Minibinder design against RecX

The target is the regulatory protein RecX from Pelistega, possibly just one domain of it.

Target sequence: MNNCSDDNQRSQSDNQRQQRARAQRSISDTTLPKEVNLLTKAVTLLSSREYSAHELRKKLSHYSDDSDKIEEVIQRLQKENWQSDQRFMDNFVSFRQGKWGNLKILQSLKTHQLSSESLNELKETLKETELSRALEVWEKKFHGQKAQTPQEKAKQIRFLSSRGFSSEVIRKIVL

Starting binder sequence: MDEEEEEFIAEVEKELEGGEGDADSIIRAVKAFLEKQEKKVDDKEQKKEIQRRALRLLAYLLELLEDVEEEKKSSSQ

Structure prediction before any mutation:
């Protein structure tokens, strides 16, 4: 190990000490102080997953009461495409469309204050695949066994309804 | 981490330790590096991972900037 003349080695060693000091400070606090850099916090959140602007705004309000500053941070990240409501929505749907019907997907997205236009466009797109998605969910749950009694039909209808599939689609599969 | 990323990090670290950078310059530099890395792949899932890695790098460099600025404040008192 060289220790005296290599600027890269000294720089790396100094950075490790700084990182350890930051980690200790962060661990000791239960509530971060007001001077926590909102931009750094937002970037850290986004590094773990996509967020809607609404959800990100809510998370940042834990660190600051200054709503103008929070909005400035979100707009900066949107400008450089680090945060995108469209990417959030696309990602949300991709994880859920194989197990949920359109009603449940769209209802869950309402809490993110996405535009009516985006949600209506998504609704039209999802309608094209709802029957085939419901059939796959039904096949996995009931192993292709068609309900023959009223009690069996009610059970299958309740299951598909709880997953958020439309009554039109459920009727085609069960009835 | 590949050699290109290590060189990028070292260059930005040197600028920050020398007092030459700010948050906007870091954001622009990391964005340019991200775009360069995304051009190397066509796969959408790999591009998502590259973006997340760039966000972690951005967070690290912003924390370094905060530390450098805090030390300047203490020295200027």
């Amino acid at each position: 190990m060289n220790n005296c003349s290599d600027d890269n080695q000294r720089s790396q060693s100094d950075n490790q000490r700084q990182q350890r000091a930051r980690a200790q400070r962060s661990i000791s606090d239960t509530t971060l102080p007001k001077e926590v850099n909102l931009l750094t916090k937002a970037v850290t959140l986004l590094s773990s997953r996509e967020y809607s602007a609404h959800e990100l705004r809510k998370k940042l309000s834990h660190y600051s009461d200054d709503s103008d500053k929070i909005e400035e941070v979100i707009q900066r990240l949107q400008k450089e495409n680090w945060q995108s409501d469209q990417r959030f929505m696309d990602n949300f749907v991709s994880f859920r469309q194989g197990k949920w019907g359109n009603l449940k997907i769209l209802q869950s997205l309402k809490t993110h204050q996405l535009s009516s236009e985006s949600l209506n466009e998504l609704k039209e797109t999802l309608k094209e695949t709802e029957l085939s998605r419901a059939l796959e969910v039904w096949e996995k749950k009931f192993h292709g066994q068609k309900a023959q009694t009223p009690q069996e039909k009610a059970k299958q209808i309740r299951f598909l309804s709880s997953r958020g599939f439309s009554s039109e689609v459920i009727r085609k599969i069960v009835l | 981490m590949d050699e290109e990323e290590e060189e990028f990090i070292a260059e930005v670290e040197k600028e920050l330790e020398g007092g030459e950078g700010d948050a906007d310059s870091i954001i622009r530099a990391v964005k340019a590096f991200l775009e360069k890395q995304e051009k190397k792949v066509d796969d959408k899932e790999q591009k998502k991972e590259i973006q997340r890695r760039a966000l972690r790098l951005l967070a690290y460099l912003l924390e370094l900037l905060e530390d450098v600025e805090e030390e300047k404040k203490s020295s200027s008192q």

All structures and binding outcomes here are computed, and none has been measured.

The first variant makes three edits to the binder: Lys31→Asn, Glu63→Trp and Glu71→Ser. Lys31, in helix 2, hydrogen-bonds to the backbone of target Glu80 and lies against that residue and Trp82, while Glu63 grazes target Thr40 and Glu71 has no steady contact. Predicted binding is weaker than that of the starting design. The binder shifts, Asn31 hydrogen-bonds to target Glu80 and Trp82, and Trp63 reaches target Arg25. The shorter asparagine no longer packs against Glu80, which may contribute.

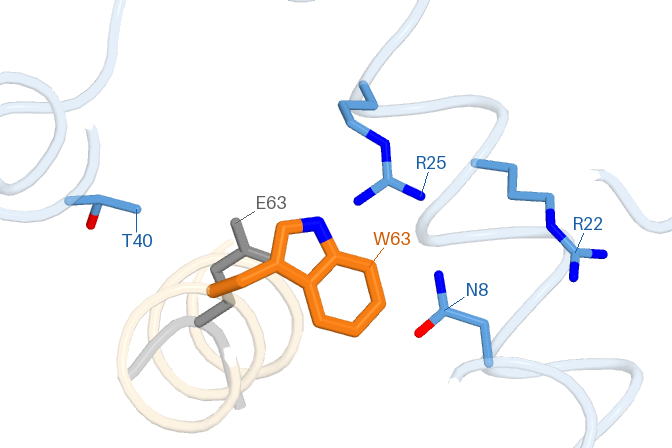
Glu63→Trp near target Arg22, Arg25 and Thr40, with the old side chain gray, the new one orange and target residues blue. Only one of the repeated predictions is pictured each time, with dashes for its possible hydrogen bonds; the discussion ignores those that don't recur across predictions.

The next variant carries Glu4→Pro, Leu55→Lys and Glu66→Gly. Glu4 is away from the target, but in helix 3 Leu55 rests on target Leu46, Ser47 and Trp82, and Glu66 hydrogen-bonds to target Thr40. Together the edits hurt predicted binding badly. Lys55 pairs with target Glu50, but leaves Leu46 and sits near the like-charged Arg87. Gly66 loses the hydrogen bond, and both proline and glycine may destabilize their helices.

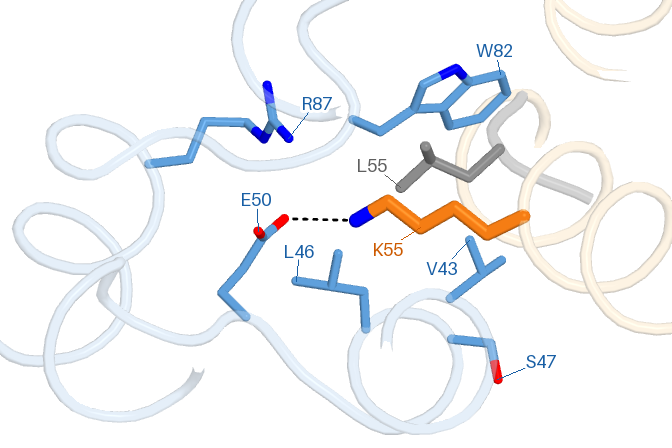
Leu55→Lys among target Leu46, Ser47, Glu50, Trp82 and Arg87.

Val30→Ile, Leu62→Ile and Glu71→Arg come next. Val30 touches target Trp82, Leu62 in helix 3 covers target Leu39, Thr40 and Val43, and Glu71 has no partner. Following these edits, the binder is expected to bind much less tightly. Ile62 keeps only Leu39, and although Ile30 still meets Trp82, binder Lys31 slips off it. Isoleucine branches closer to the backbone than leucine and probably fits the patch under position 62 less well.

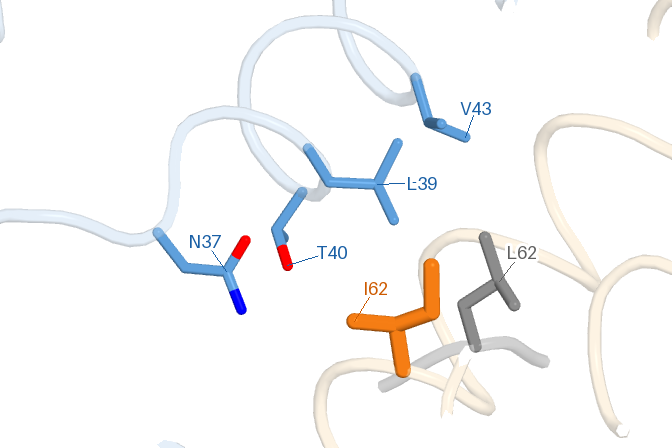
Leu62→Ile beside target Leu39, Thr40 and Val43.

Another variant combines Asp24→Gln, Leu62→Val and Leu64→Met. Asp24, in helix 2, forms a salt bridge with target Arg76, Leu62 covers the patch around target Val43, and Leu64 makes no steady contact. Once these edits are made, the modeled interaction is undermined. Neutral Gln24 cannot keep the salt bridge, and the shorter Val62 reaches Leu39 and Thr40 but not Val43. Either loss could explain the result.

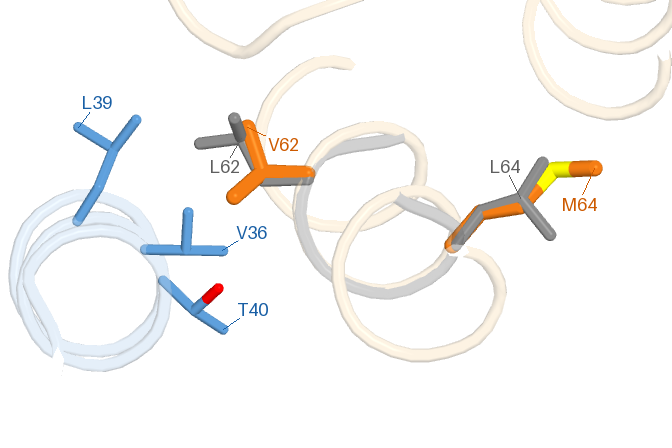
Leu62→Val and Leu64→Met with target Val36, Leu39 and Thr40, the old binder laid onto the new pose.

Glu13→His, Lys31→Leu and Arg52→Leu alter one residue in each helix. Glu13 is off the interface, Lys31 bonds to the backbone of target Glu80, and Arg52 leans on target Ser47. For the complex, this is predicted to be a strongly affinity-reducing change. Leu31 still lies against target Glu80 and Trp82, but its side chain cannot hydrogen-bond, and Leu52 only brushes Ser47. The missing bond is a plausible cause, though it is not isolated.

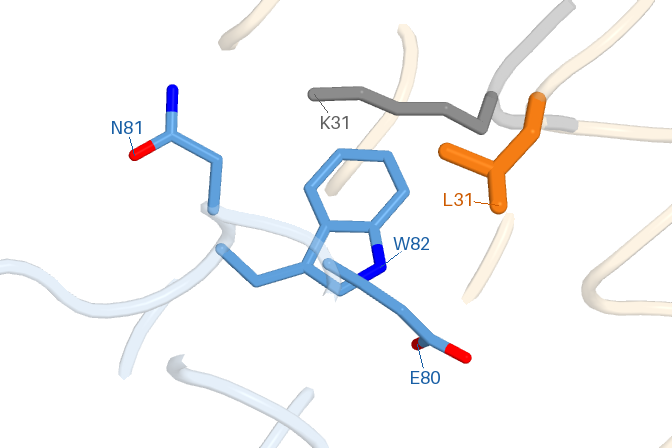
Lys31→Leu beside target Glu80, Asn81 and Trp82.

The following variant has Ile27→Trp, Leu62→Ile and Glu63→Met. Ile27, in helix 2, sits on target Leu39, Leu62 spans target Leu39, Thr40 and Val43, and Glu63 skims Thr40. The modeled complex suggests that these edits greatly loosen binding. Trp27 spreads over target Leu39, Arg76, Leu77, Glu80 and Trp82, and Met63 meets target Ala21 and Thr40. However, Ile62 again holds only Leu39 and binder Lys31 leaves Trp82, so the added bulk apparently cannot make up for a poorer fit.

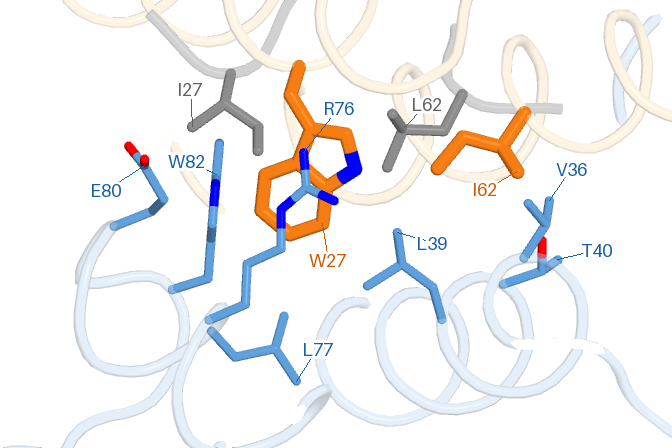
Ile27→Trp and Leu62→Ile with target Leu39, Thr40, Arg76, Glu80 and Trp82.

Arg52→Thr, Leu64→Met and Asp67→Asn all fall in helix 3. Of the old residues, only Arg52 has a steady contact, with target Ser47. This variant's computed binding is on par with that of the best design so far, which is still the starting one. Thr52 hardly reaches Ser47, while binder Glu66 picks up target Val36. Arginine therefore seems dispensable in this setting, which points toward the other edits in the Arg52→Leu variant.

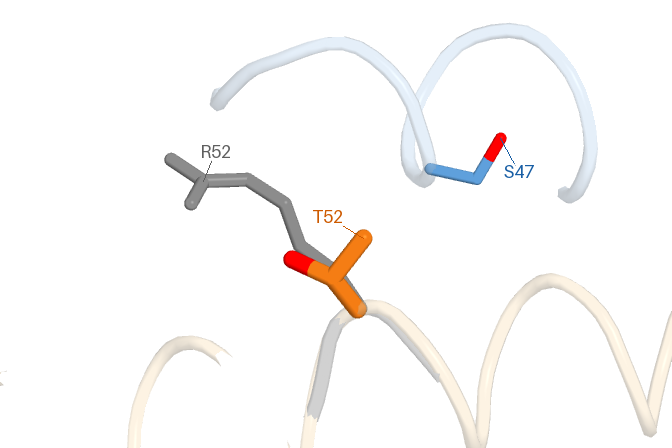
Arg52→Thr near target Ser47, the old binder laid onto the new pose.

Next are Glu17→Ser, Ala59→Tyr and Glu70→Asp. Ala59, in helix 3, lightly touches target Val43 and Thr44, and neither glutamate has a steady partner. In the prediction, the edits hurt binding. Tyr59 settles on target Thr40, while binder Leu62 and Glu66 both lose their hold on that residue. The large ring probably displaces its neighbors.

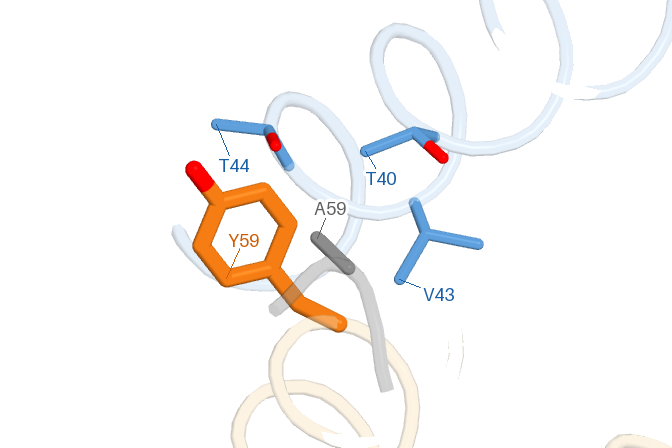
Ala59→Tyr beside target Thr40, Val43 and Thr44.

Arg56→Ser, Leu58→Phe and Asp67→Gln also lie in helix 3. Arg56 grazes target Ser47, Leu58 contacts target Val43 and Trp82, and Asp67 is free. With these edits, the binder is expected to bind about as tightly as the best design so far. Phe58 keeps both of leucine's partners and the other two residues make only glancing contact, suggesting that position 58 has room for a larger hydrophobic group.

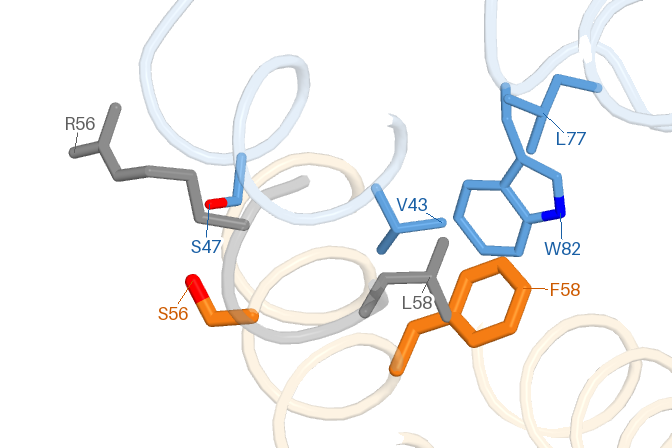
Leu58→Phe and Arg56→Ser with target Val43, Ser47, Leu77 and Trp82.

Val30→Ile, Lys31→Glu and Gln51→Asn change three residues that all touch target Trp82, with Lys31 also bonding to target Glu80. Once they are made, the predicted interaction is severely weakened. No reliable pose emerges, so new contacts cannot be assigned. A negative charge at position 31 might be repelled by Glu80, and glutamate cannot donate lysine's hydrogen bond.

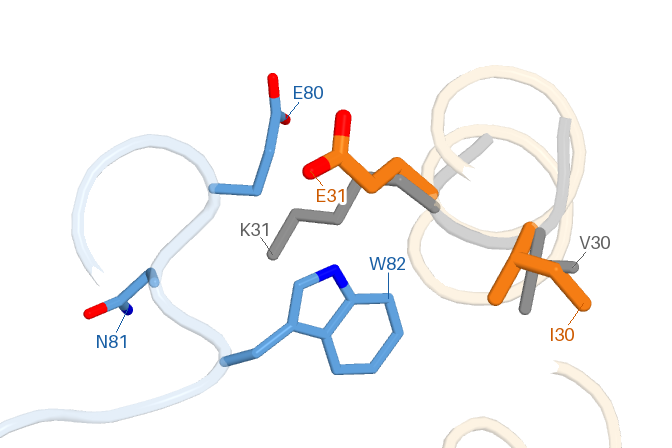
Lys31→Glu and Val30→Ile near target Glu80, Asn81 and Trp82, the variant laid onto the earlier pose.

Another variant brings Gln51→Trp, Ala54→Asn and Arg56→His into helix 3. Gln51 and Ala54 lie against target Trp82, and Arg56 skims target Ser47. The change is computed to reduce affinity. Trp51 reaches target Asn81, Trp82 and Arg87, and His56 rests on Ser47, but Asn54 retains little contact with Trp82. A polar amide may suit the surface of that ring less well than alanine's methyl group.

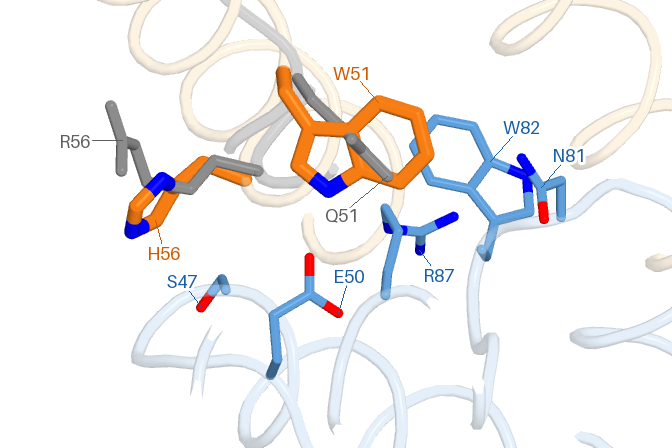
Gln51→Trp and Arg56→His with target Ser47, Asn81, Trp82 and Arg87.

Leu55→Ala, Leu62→Phe and Glu70→Ile follow. Between them, the two leucines cover the target from Leu39 to Ser47 and reach Trp82, while Glu70 has no steady contact. Modeling suggests much looser binding, and it finds no dependable pose. Alanine probably leaves a gap at position 55, and phenylalanine may be too bulky at 62.

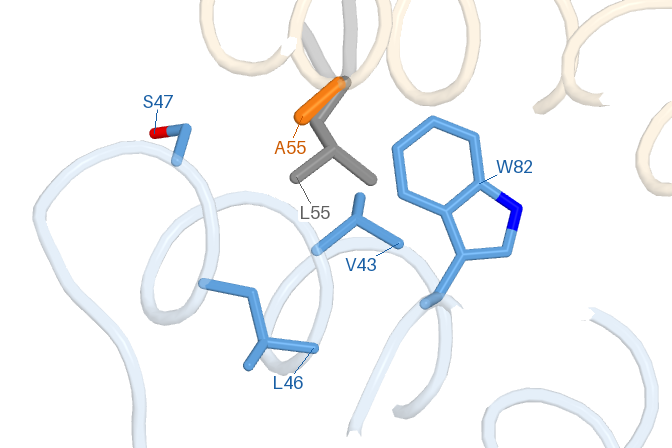
Leu55→Ala beside target Val43, Leu46, Ser47 and Trp82.

The next edits are Glu13→His, Val30→Phe and Lys31→Tyr. Glu13 has no partner, Val30 and Lys31 both touch target Trp82, and Lys31 bonds to target Glu80. Predicted binding is far weaker than that of the best design so far. Both new rings meet Trp82, and Tyr31 hydrogen-bonds to it, but binder Ala54 and Leu58 come away from it and binder Asp24 loses its salt bridge. The rings seem to crowd Trp82 and push the binder out of position.

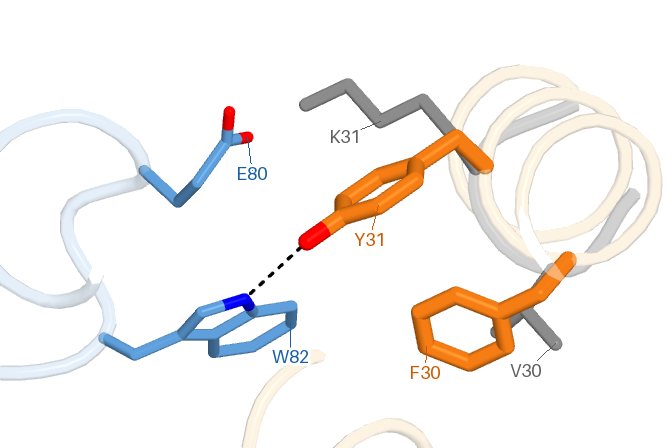
Lys31→Tyr and Val30→Phe with target Glu80 and Trp82, the old binder laid onto the new pose.

Leu34→Ala, Leu55→Arg and Glu63→Lys make up the next variant. Leu34, in helix 2, contacts target Trp82, Leu55 rests on target Leu46, Ser47 and Trp82, and Glu63 grazes target Thr40. The edits neither help nor hurt predicted binding. Ala34 loses its contact, but binder Ile27 moves onto Trp82. Arg55 keeps all of leucine's partners, bonds to the Leu46 backbone and pairs with target Glu50, despite the nearby target Arg87. Since lysine here lost Leu46, preserving the packing may matter more than charge.

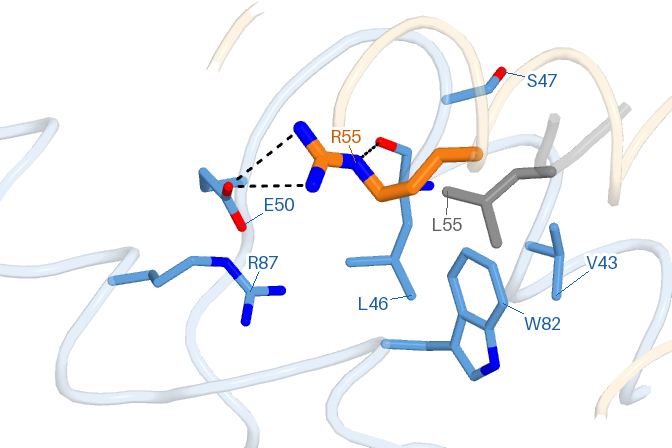
Leu55→Arg among target Leu46, Ser47, Glu50, Trp82 and Arg87.

Val30→Gly, Lys44→Gly and Glu49→Gly remove three side chains. Val30 lies against target Trp82, and the other two have no steady contact. Following these edits, the binder is predicted to bind more tightly, and all three are carried forward. Gly30 only just touches Trp82, and in the shifted pose binder Lys31 stops packing on Trp82 and binder Leu58 leaves target Val43. These losses do not explain the gain, although less bulk at position 30 might let the binder settle better.

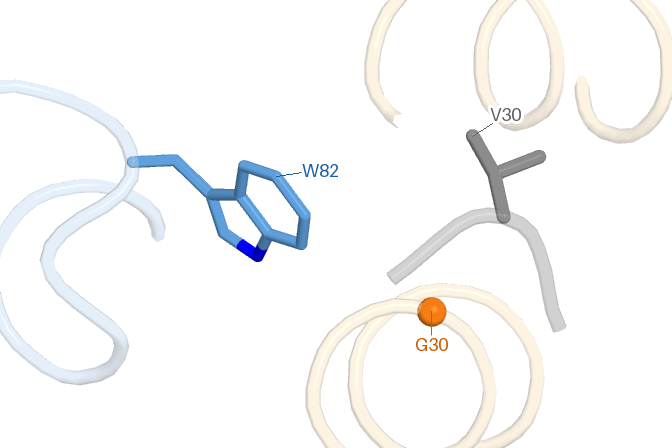
Val30→Gly beside target Trp82.

On this new base come Arg52→Phe, Arg56→Glu and Leu62→Gln. Arg52 now lies along target Ser47, Ser48 and Arg49 and bonds to the Ser48 backbone. Arg56 skims Ser47, and Leu62 still covers target Leu39, Thr40 and Val43. The edits badly undermine the modeled interaction, leaving no trustworthy pose. Phenylalanine cannot make arginine's hydrogen bond, and polar glutamine is probably a poor match for the largely hydrophobic patch.

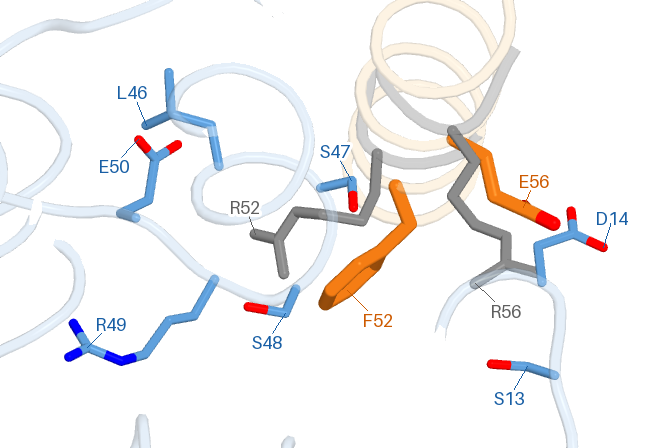
Arg52→Phe and Arg56→Glu near target Ser47, Ser48, Arg49 and Glu50, the variant laid onto the earlier pose.

Gly30→Val, Ile50→Ala and Leu55→Glu are made on the same base. Gly30 brushes target Trp82, Ile50 is off the interface, and Leu55 rests on target Leu46, Ser47 and Trp82. This is computed to be a strongly affinity-reducing change, and the binder's placement is uncertain. Glu55 would put a negative charge on a partly hydrophobic surface near target Glu50, a likely cost, though the restored valine could contribute.

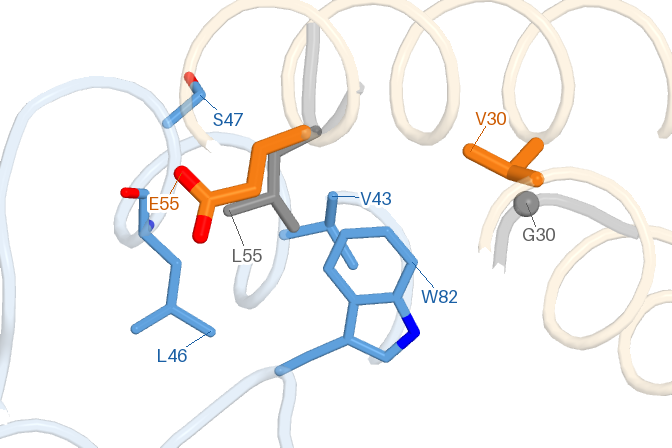
Leu55→Glu and Gly30→Val with target Val43, Leu46, Ser47 and Trp82.

Gln51→Leu, Arg56→Lys and Glu63→Gln are also added to the three-glycine design. Gln51 touches target Trp82, Arg56 grazes target Ser47, and Glu63 now rests on target Thr40. The modeled complex suggests tighter binding than in the best design so far, and the edits are kept. Leu51 contacts target Trp82 and Arg87, Lys56 sits more firmly on Ser47, Gln63 moves to target Arg22, and binder Glu66 gains target Val36. Leucine plausibly suits the tryptophan ring better than glutamine, but the credit cannot be divided.

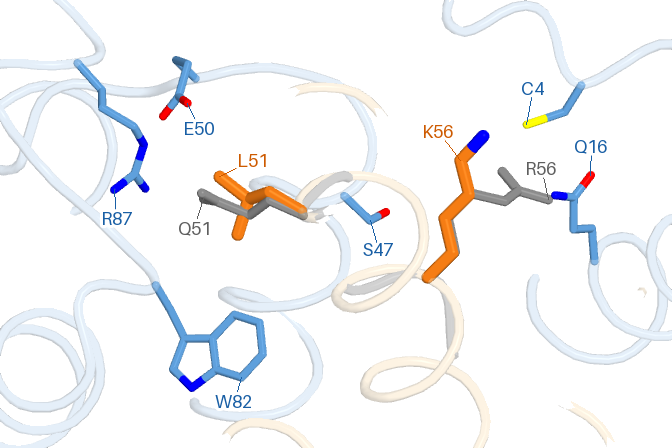
Gln51→Leu and Arg56→Lys with target Ser47, Trp82 and Arg87, the old binder laid onto the new pose.

The best design overall carries Val30→Gly, Lys44→Gly, Glu49→Gly, Gln51→Leu, Arg56→Lys and Glu63→Gln. It is predicted to bind better than the start, with a confidently modeled interface.

Final binder sequence: MDEEEEEFIAEVEKELEGGEGDADSIIRAGKAFLEKQEKKVDDGEQKKGILRRALKLLAYLLQLLEDVEEEKKSSSQ

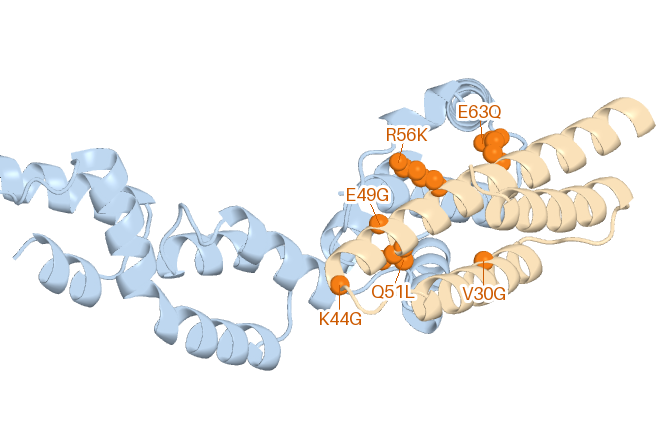
The whole final complex, with the target pale blue, the binder pale orange and side chains that differ from the start as orange spheres.

The predictions favor a binder that surrounds target Trp82 with mostly nonpolar side chains, here Leu34, Leu51, Ala54, Leu55 and Leu58, and lays Ile27 and Leu62 on the patch around target Leu39. Every variant that replaces Leu62 or Lys31 fares worse, though always alongside other edits. Position 55 seems to need a side chain that covers target Leu46, Ser47 and Trp82, as leucine and arginine do, and position 58 tolerates phenylalanine.

Around this core, the favored design has polar links from binder Asp24 to target Arg76, Lys31 to the target Glu80 backbone, Arg52 to target Glu50 and the nearby backbone, Glu66 to target Thr40, and Asp67 to target Arg22. The predictions favor keeping binder positions 30, 54 and 59 small. They argue against acidic residues at 31 and 55, and against large rings at 27, 30, 31 and 59, where new contacts come with the loss of existing ones.